The target is a flavodoxin family protein from Synergistota. Its binding site spans two helices, neighbouring strands and loops, and combines charged side chains with glycines and a small hydrophobic patch.

Target sequence: MFQIKLQGGVTVKKILGILGSPRKGGNSETLVERVLGCAGDRGAMTDVIRLQGLKLSGCIDCRKCWSRGSPCVIDDDMGKVHERIREADVLVFASPLYWYTWSSQMKPVWDRFLPFLHDEAGWDLKGKKAVLVATAGDDKPDAFDGMAFSFRTSCELLGLDHMEPLLAHGVYEVGDVKRGKWLEMAEELGRSL

The starting design is an 83-residue minibinder: GMSKKEIAARLEAAVEDLIETNKAVRVLDEEEEKLDEELDDQGNKNEGLKARLAEIEAEKAPLKARIHAIMARIQALLDEYNQ

Predicted structure:
């Protein structure tokens, strides 16, 4: 899908927030809402998929997405996730840090990225931007090292142009992210998308 | 259908409406952030601030719904333009 440049220089960019938090209104969701809101202030079309509540099985490694030329053959809610990913120009992966990695809600999405490694029209992710937005109760900046490595390495394999992540440490109660610098950083990220 | 010129004009208007509506939500977000800090500084014991925070959430809901409606309109116009 091509973006149309409008008179006056406005670009219609599509940004998808993929939310892996099990909690509505949690810290990672709050950050993404601010990111997308500021992008929307600049004319981006934004969309959000909340993964909690969707039926998302893990990958079964059948490789039928390749032999059939995509999509995945598992009949669950991942089809709608894949379609929205295909339509987006920018992907915002948002997850709390659970046991130093992705939430269980987010991990199946990564597991089922296999269709996007195939060079079929409309399944190529090359040229799309991706950014990680993550939250942890842990105060140490290195708490995110495993998740950040997983994110960068996966993006490089998929041809996604990964951006500087937003990694909010020291936030664990609902609303904690509203204090300090994190919302300002989310606004800066939203303006850069 | 409409001509591409007519579609482009409607797209421009819809994107301007989207920008304006998003900014209205940002204003409420800024007030919410300020009030959350005040409430937290008072140990979460100010019922007036809690009431205002609830009002802000209620005010944001129709604006968020309008944003979704505008985006659906933009997508329909883009689909028509690209036929």
């Amino acid at each position: 899908m091509f973006q149309i440049k409008l008179q006056g220089g406005v670009t219609v960019k599509k940004i998808l927030g993929i939310l892996g938090s099990p909690r509505k209104g949690g810290n990672s969701e709050t950050l993404v809402e601010r990111v997308l809101g500021c992008a929307g202030d600049r004319g981006a079309m934004t969309d959000v998929i909340r993964l909690q509540g969707l039926k998302l099985s893990g990958c079964i490694d059948c490789r039928k997405c390749w032999s059939r030329g995509s999509p995945c053959v598992i009949d669950d809610d991942m089809g709608k996730v894949h379609e929205r990913i295909r339509e987006a120009d920018v992907l915002v992966f948002a997850s709390p840090l659970y046991w130093y990695t992705w939430s269980s809600q987010m991990k199946p999405v990564w597991d089922r990225f296999l269709p996007f490694l195939h060079d079929e029209a409309g399944w190529d992710l090359k040229g799309k931007k991706a950014v990680l937005v993550a939250t942890a109760g842990d105060d140490k900046p290195d708490a995110f090292d495993g998740m950040a490595f997983s994110f960068r390495t996966s993006c490089e394999l998929l041809g996604l142009d990964h951006m500087e992540p937003l990694l909010a440490h020291g936030v664990y109660e609902v609303g904690d992210v509203k204090r300090g610098k994190w919302l300002e950083m989310a606004e800066e990220l939203g303006r850069s998308l | 259908g409409m001509s591409k010129k007519e579609i482009a004009a409607r797209l421009e208007a819809a994107v301007e409406d989207l920008i304006e509506t998003n900014k209205a939500v940002r204003v409420l977000d800024e007030e919410e952030e300020k009030l959350d800090e005040e409430l937290d500084d008072q140990g979460n014991k100010n019922e007036g601030l809690k009431a205002r925070l609830a009002e802000i959430e209620a005010e944001k809901a129709p604006l968020k719904a309008r944003i979704h409606a505008i985006m659906a309109r933009i997508q329909a116009l883009l689909d028509e333009y690209n036929q």

All structures and binding outcomes described here come from computation, not measurement.

In the starting model, the binder's first helix lays I19, N22, K23 and R26 along the target's G37 to G43 stretch, and its acidic residues meet target R34, K178 and R179. The second helix sets M71, I74 and L78 against the patch around target V12 and M45. Each design is made from, and compared with, the best so far, called the template.

The R26H variant shows essentially unchanged predicted binding. Binder R26 forms a salt bridge with target D41 and rests on G37, but lies near the target's positive R34. Histidine makes only a hydrogen bond to target D41, so relief of repulsion may offset the lost contacts. The template keeps arginine.

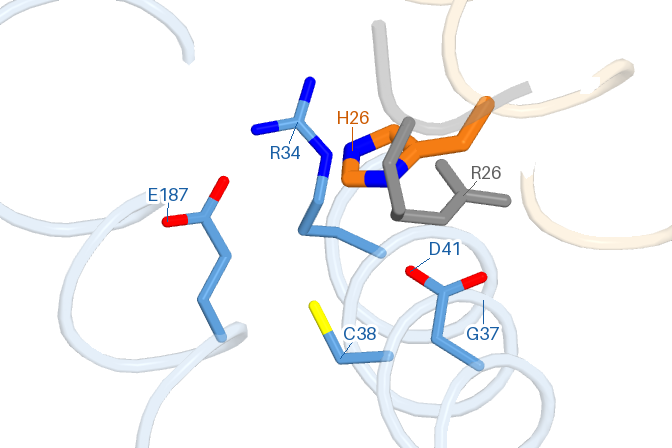
R26H beside target R34, G37, C38 and D41, with the old side chain gray, the new one orange and target residues blue. Each close-up shows one of several predicted models, with close polar atoms joined by dashes; some don't hold up in repeat predictions, and the text doesn't count them.

E33D, in the first helix, is flagged for a large predicted affinity gain. Both acids pair with target R34 and sit near the like charge of target E187, so their contacts do not explain the difference. Aspartate is shorter by a methylene and may hold the salt bridge at less cost in flexibility. E33D enters the template.

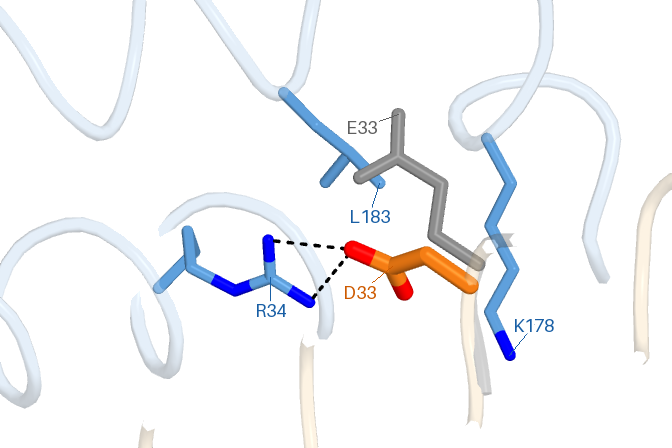
E33D with target R34, K178 and L183.

Together, the D29M, D40S and Y81F substitutions sharply reduce predicted affinity. Methionine lies against target R34 as aspartate did, and phenylalanine gains contact with target G9 and V10. Serine gives up the salt bridge to target R179, although the binder's own D41 takes one up, and binder R26 loses its hold on target G37. These losses may outweigh the gains, but no single mutation can be blamed. None is kept.

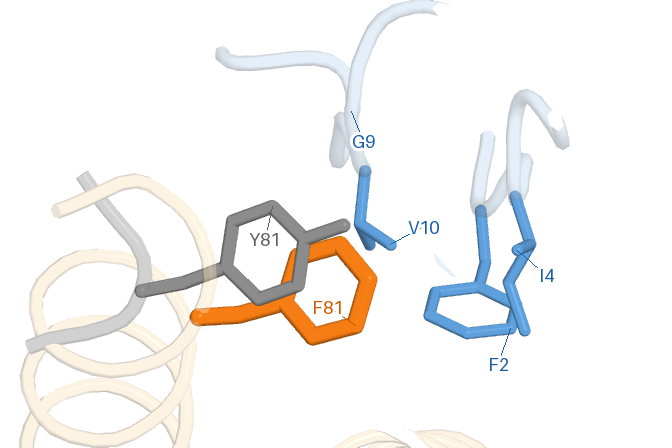
Y81F with target F2, I4, G9 and V10.

Owing to R26L, the complex is expected to weaken greatly. In the template, R26 bridges to target D41, lies against G37 and C38, and hydrogen-bonds to the G37 backbone. Leucine can make neither polar interaction, a plausible reason why the variant has no reliable bound model. It is set aside.

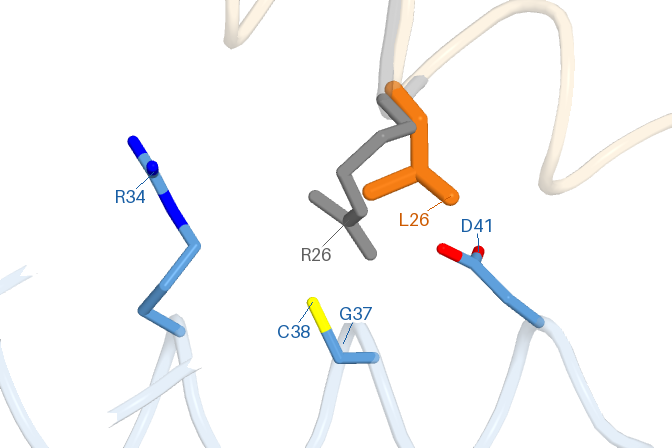
R26L laid onto the template's pose, near target R34, G37, C38 and D41.

With I19H, predicted binding goes down steeply. Binder I19 rests on target D41, R42 and G43, where a helix gives way to a loop. The variant cannot be placed with confidence, perhaps because a flat, polar ring fits this surface less well than a branched aliphatic group. Isoleucine stays.

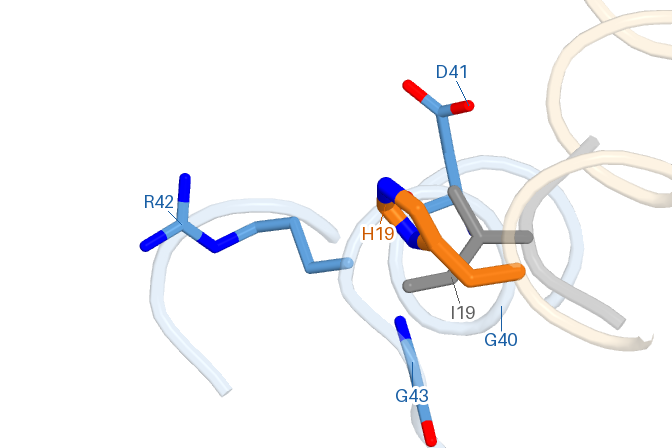
I19H beside target G40, D41, R42 and G43.

The variant combining A8M, I19H and D40Y shows far poorer predicted binding, and its position on the target is uncertain. Binder A8 only grazes target L6, whereas the other mutations remove the I19 packing and the D40 salt bridge to target R179. Since I19H is so damaging alone, little can be concluded about its companions. The template is unchanged.

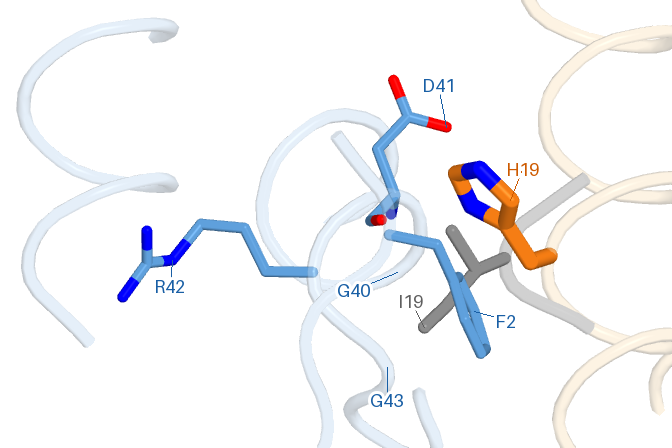
I19H in the triple mutant, with target F2 and G40 to G43.

L11I is flagged for a predicted gain in affinity. Leucine, early in the first helix, just brushes target I4, while isoleucine settles against target L6. Moving the branch point nearer the backbone may suit the hydrophobic residues of the target's N-terminal segment. The mutation is carried forward.

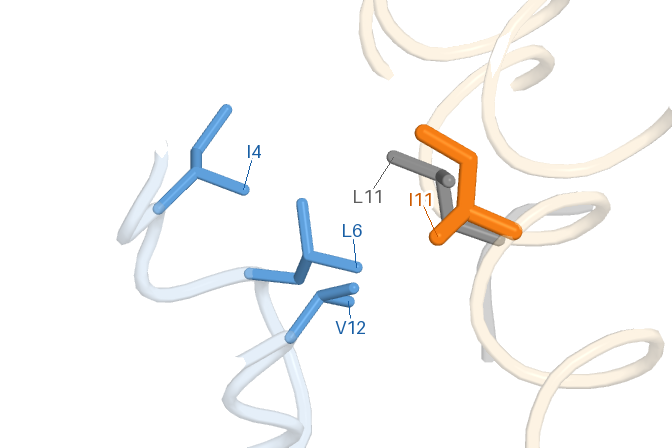
L11I with target I4, L6 and V12.

The E30R substitution enhances predicted affinity for the target. Neither side chain makes a steady target contact from this first-helix position in these models. Elsewhere, binder I11 gains packing with target V10, and binder R26 is no longer close to target R34. The benefit may be indirect, through a small shift in pose or a better balance of charge. R30 joins the template.

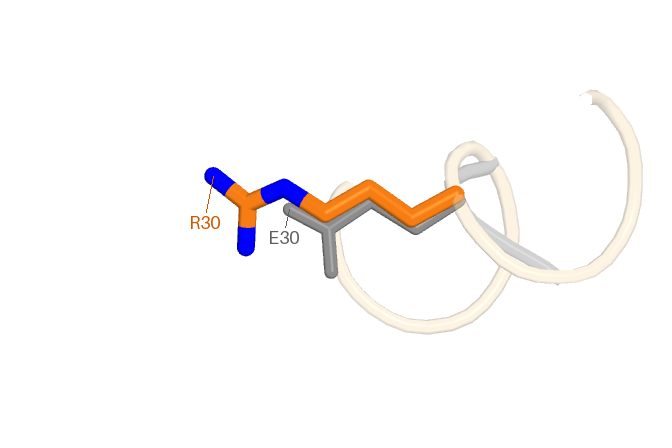
E30R, with no target residue near enough to be drawn.

Owing to R26Y, the modelled complex weakens greatly. Tyrosine still touches target C38 and reaches target E187 with a hydrogen bond, but the salt bridge to target D41 and the backbone bond to G37 disappear. The new partner apparently cannot replace the old ones, and arginine is retained.

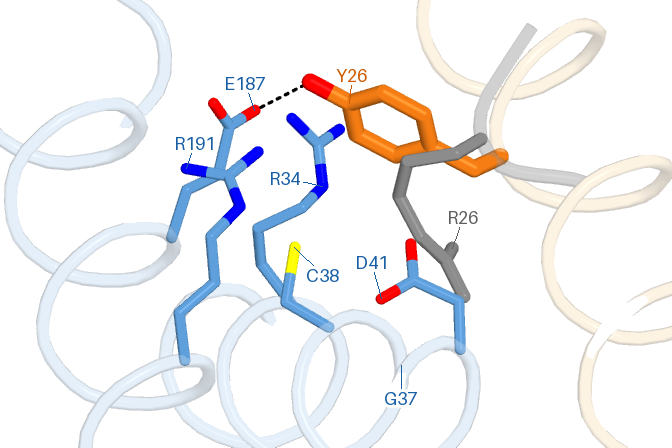
R26Y among target R34, G37, C38, D41, E187 and R191.

With I11E, I19R and I74Y together, predicted binding falls far, and no dependable pose emerges. In the template, I11 contacts target I4 and V10, I19 covers target D41 to G43, and I74 meets target M45. Two charges and a bulky ring now replace compact nonpolar groups, and any of them could disrupt the fit. All are discarded.

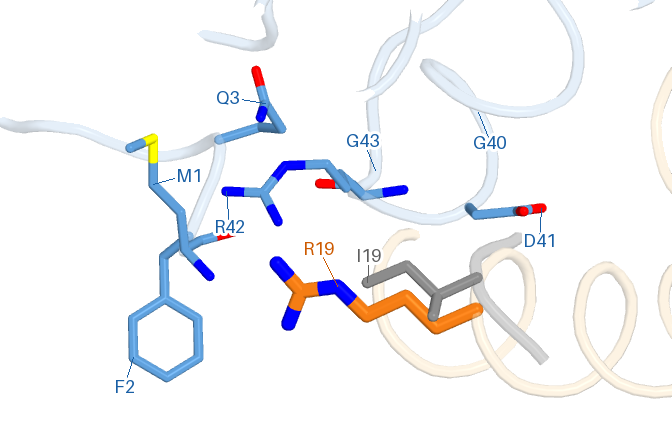
I19R laid onto the template's pose, with target M1 to Q3 and G40 to G43.

The variant carrying K23I, E37V and Y81Q shows better predicted binding. Isoleucine leans on target D41 as lysine did. Valine nestles against target K178 and R179, where glutamate had no lasting contact. Tyrosine in this template lies on target G9 and V10, and glutamine keeps the G9 contact while hydrogen-bonding to the V10 backbone. Binder E12 and D33 also gain salt bridges to target K5 and K178 respectively, and D33 is no longer near target E187. The credit cannot be divided, and all three mutations are adopted.

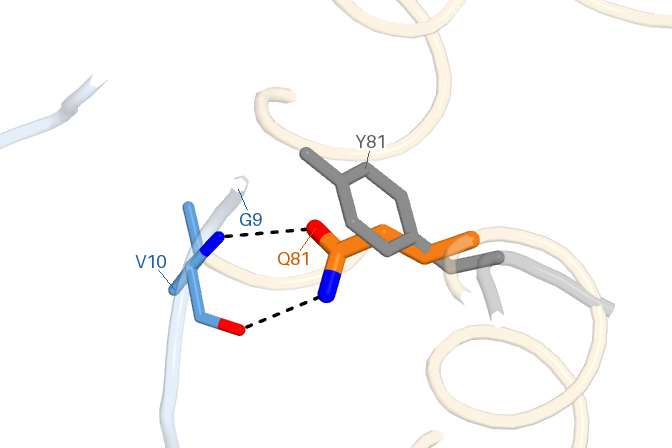
Y81Q beside target G9 and V10.

The combination of E16V, R30K and D41E is flagged for a large predicted affinity loss. Binder E16 has no steady partner, but R30 now pairs with target E187, near target R191, and binder D41 pairs with target R179. Both replacements in these pairs preserve charge, so altered reach or geometry may matter, though E16V could also be responsible. With no trustworthy pose, the cause stays open and the template stands.

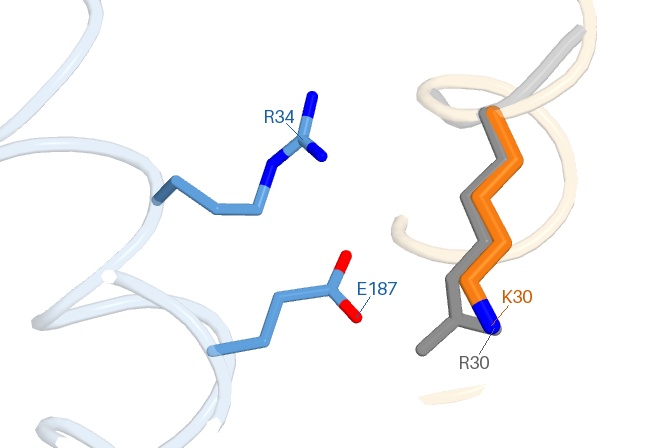
R30K laid onto the template's pose, with target R34 and E187.

The I74E substitution severely reduces predicted affinity, leaving no convincing bound arrangement. Binder I74 presses on target M45 from the second helix. A carboxylate there would probably have to shed water without a compensating partner. The mutation is not kept.

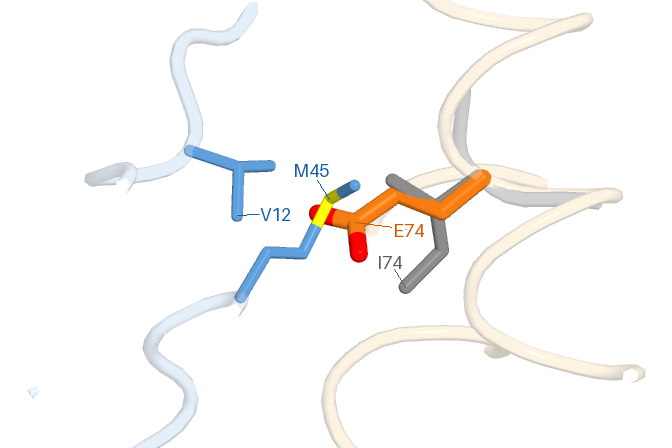
I74E laid onto the template's pose, near target V12 and M45.

Owing to R26E, the complex is predicted to weaken drastically, and the binder cannot be reliably positioned. Glutamate puts a negative charge where arginine paired with target D41, and it cannot donate a hydrogen bond to the target's G37 backbone. Any attraction to target R34 seems insufficient. R26 remains.

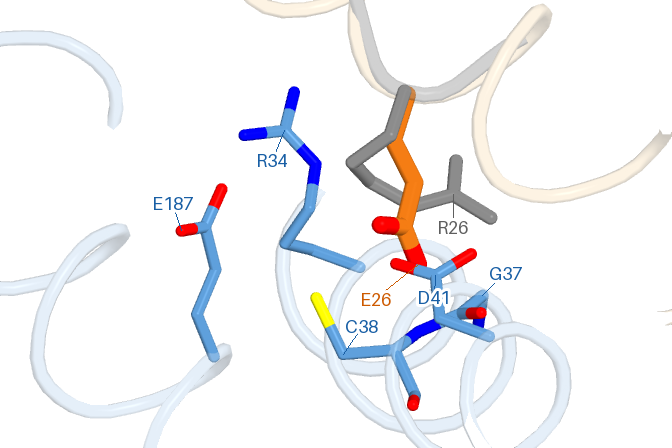
R26E laid onto the template's pose, among target R34, G37, C38, D41 and E187.

With A8E, predicted binding stays about where it was. Alanine skims target V10, glutamate makes fuller contact with it, and binder E12 gains packing against target F2. These additions bring no evident benefit, so the template keeps alanine.

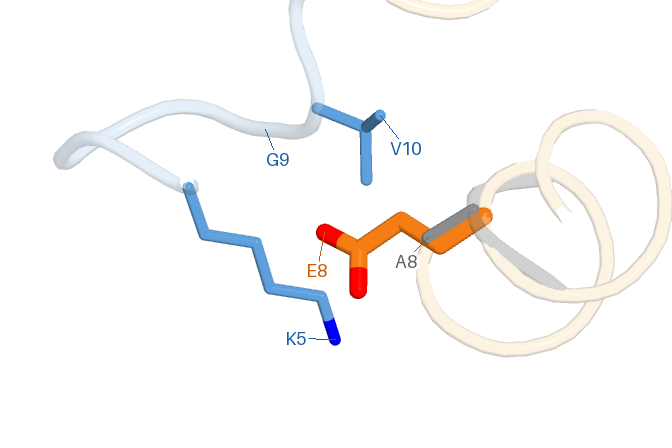
A8E with target K5, G9 and V10.

The I23R variant shows roughly unchanged predicted binding. Arginine preserves isoleucine's packing against target D41 and adds hydrogen bonds to that residue involving backbone atoms. The cost of ordering a long, well-hydrated side chain may cancel their value. Isoleucine is retained.

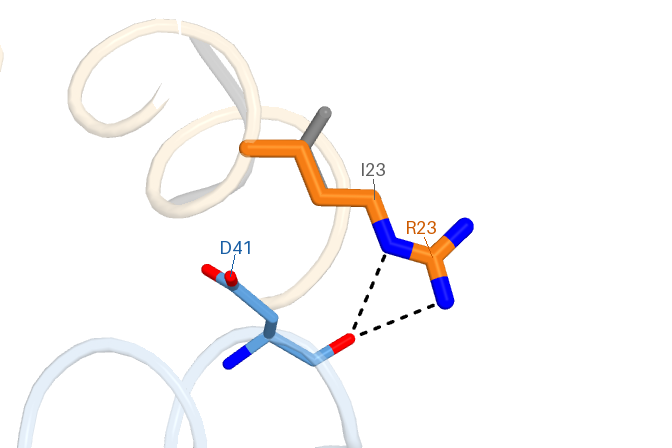
I23R beside target D41.

The best design overall carries L11I, K23I, E30R, E33D, E37V and Y81Q. It has a confidently modelled interface and is predicted to bind far better than the starting design.

Final sequence: GMSKKEIAARIEAAVEDLIETNIAVRVLDREEDKLDVELDDQGNKNEGLKARLAEIEAEKAPLKARIHAIMARIQALLDEQNQ

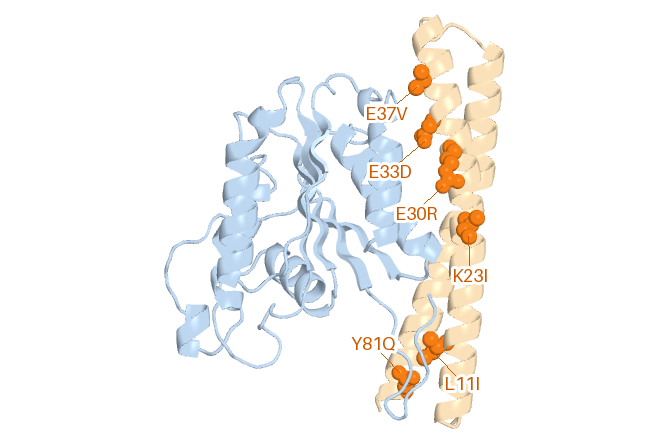
The final complex, with the target pale blue, the binder pale orange and side chains that differ from the start as orange spheres.

The predictions favor a binder that holds the target's G37 to G43 stretch with isoleucine at position 19 and arginine at 26. Histidine at 26 is tolerated in the starting design, whereas leucine, tyrosine and glutamate fare badly in later templates, suggesting a need for a polar bond to target D41. Position 23 is more permissive, accepting isoleucine or arginine. Nonpolar packing is favored on the hydrophobic surfaces, with binder I11 toward the target's N-terminal segment and I74 on target M45, flanked by the untested M71 and L78.

Toward target R34, K178 and R179, the favored binder presents aspartates at 29, 33, 36, 40 and 41, with the clearest evidence for aspartate over glutamate at 33. Arginine is preferred to glutamate at 30, while V37 and Q81 are supported only as a group with I23. The predictions argue against histidine at 19, against acids at 26 or 74, and against assuming that an added contact means tighter binding.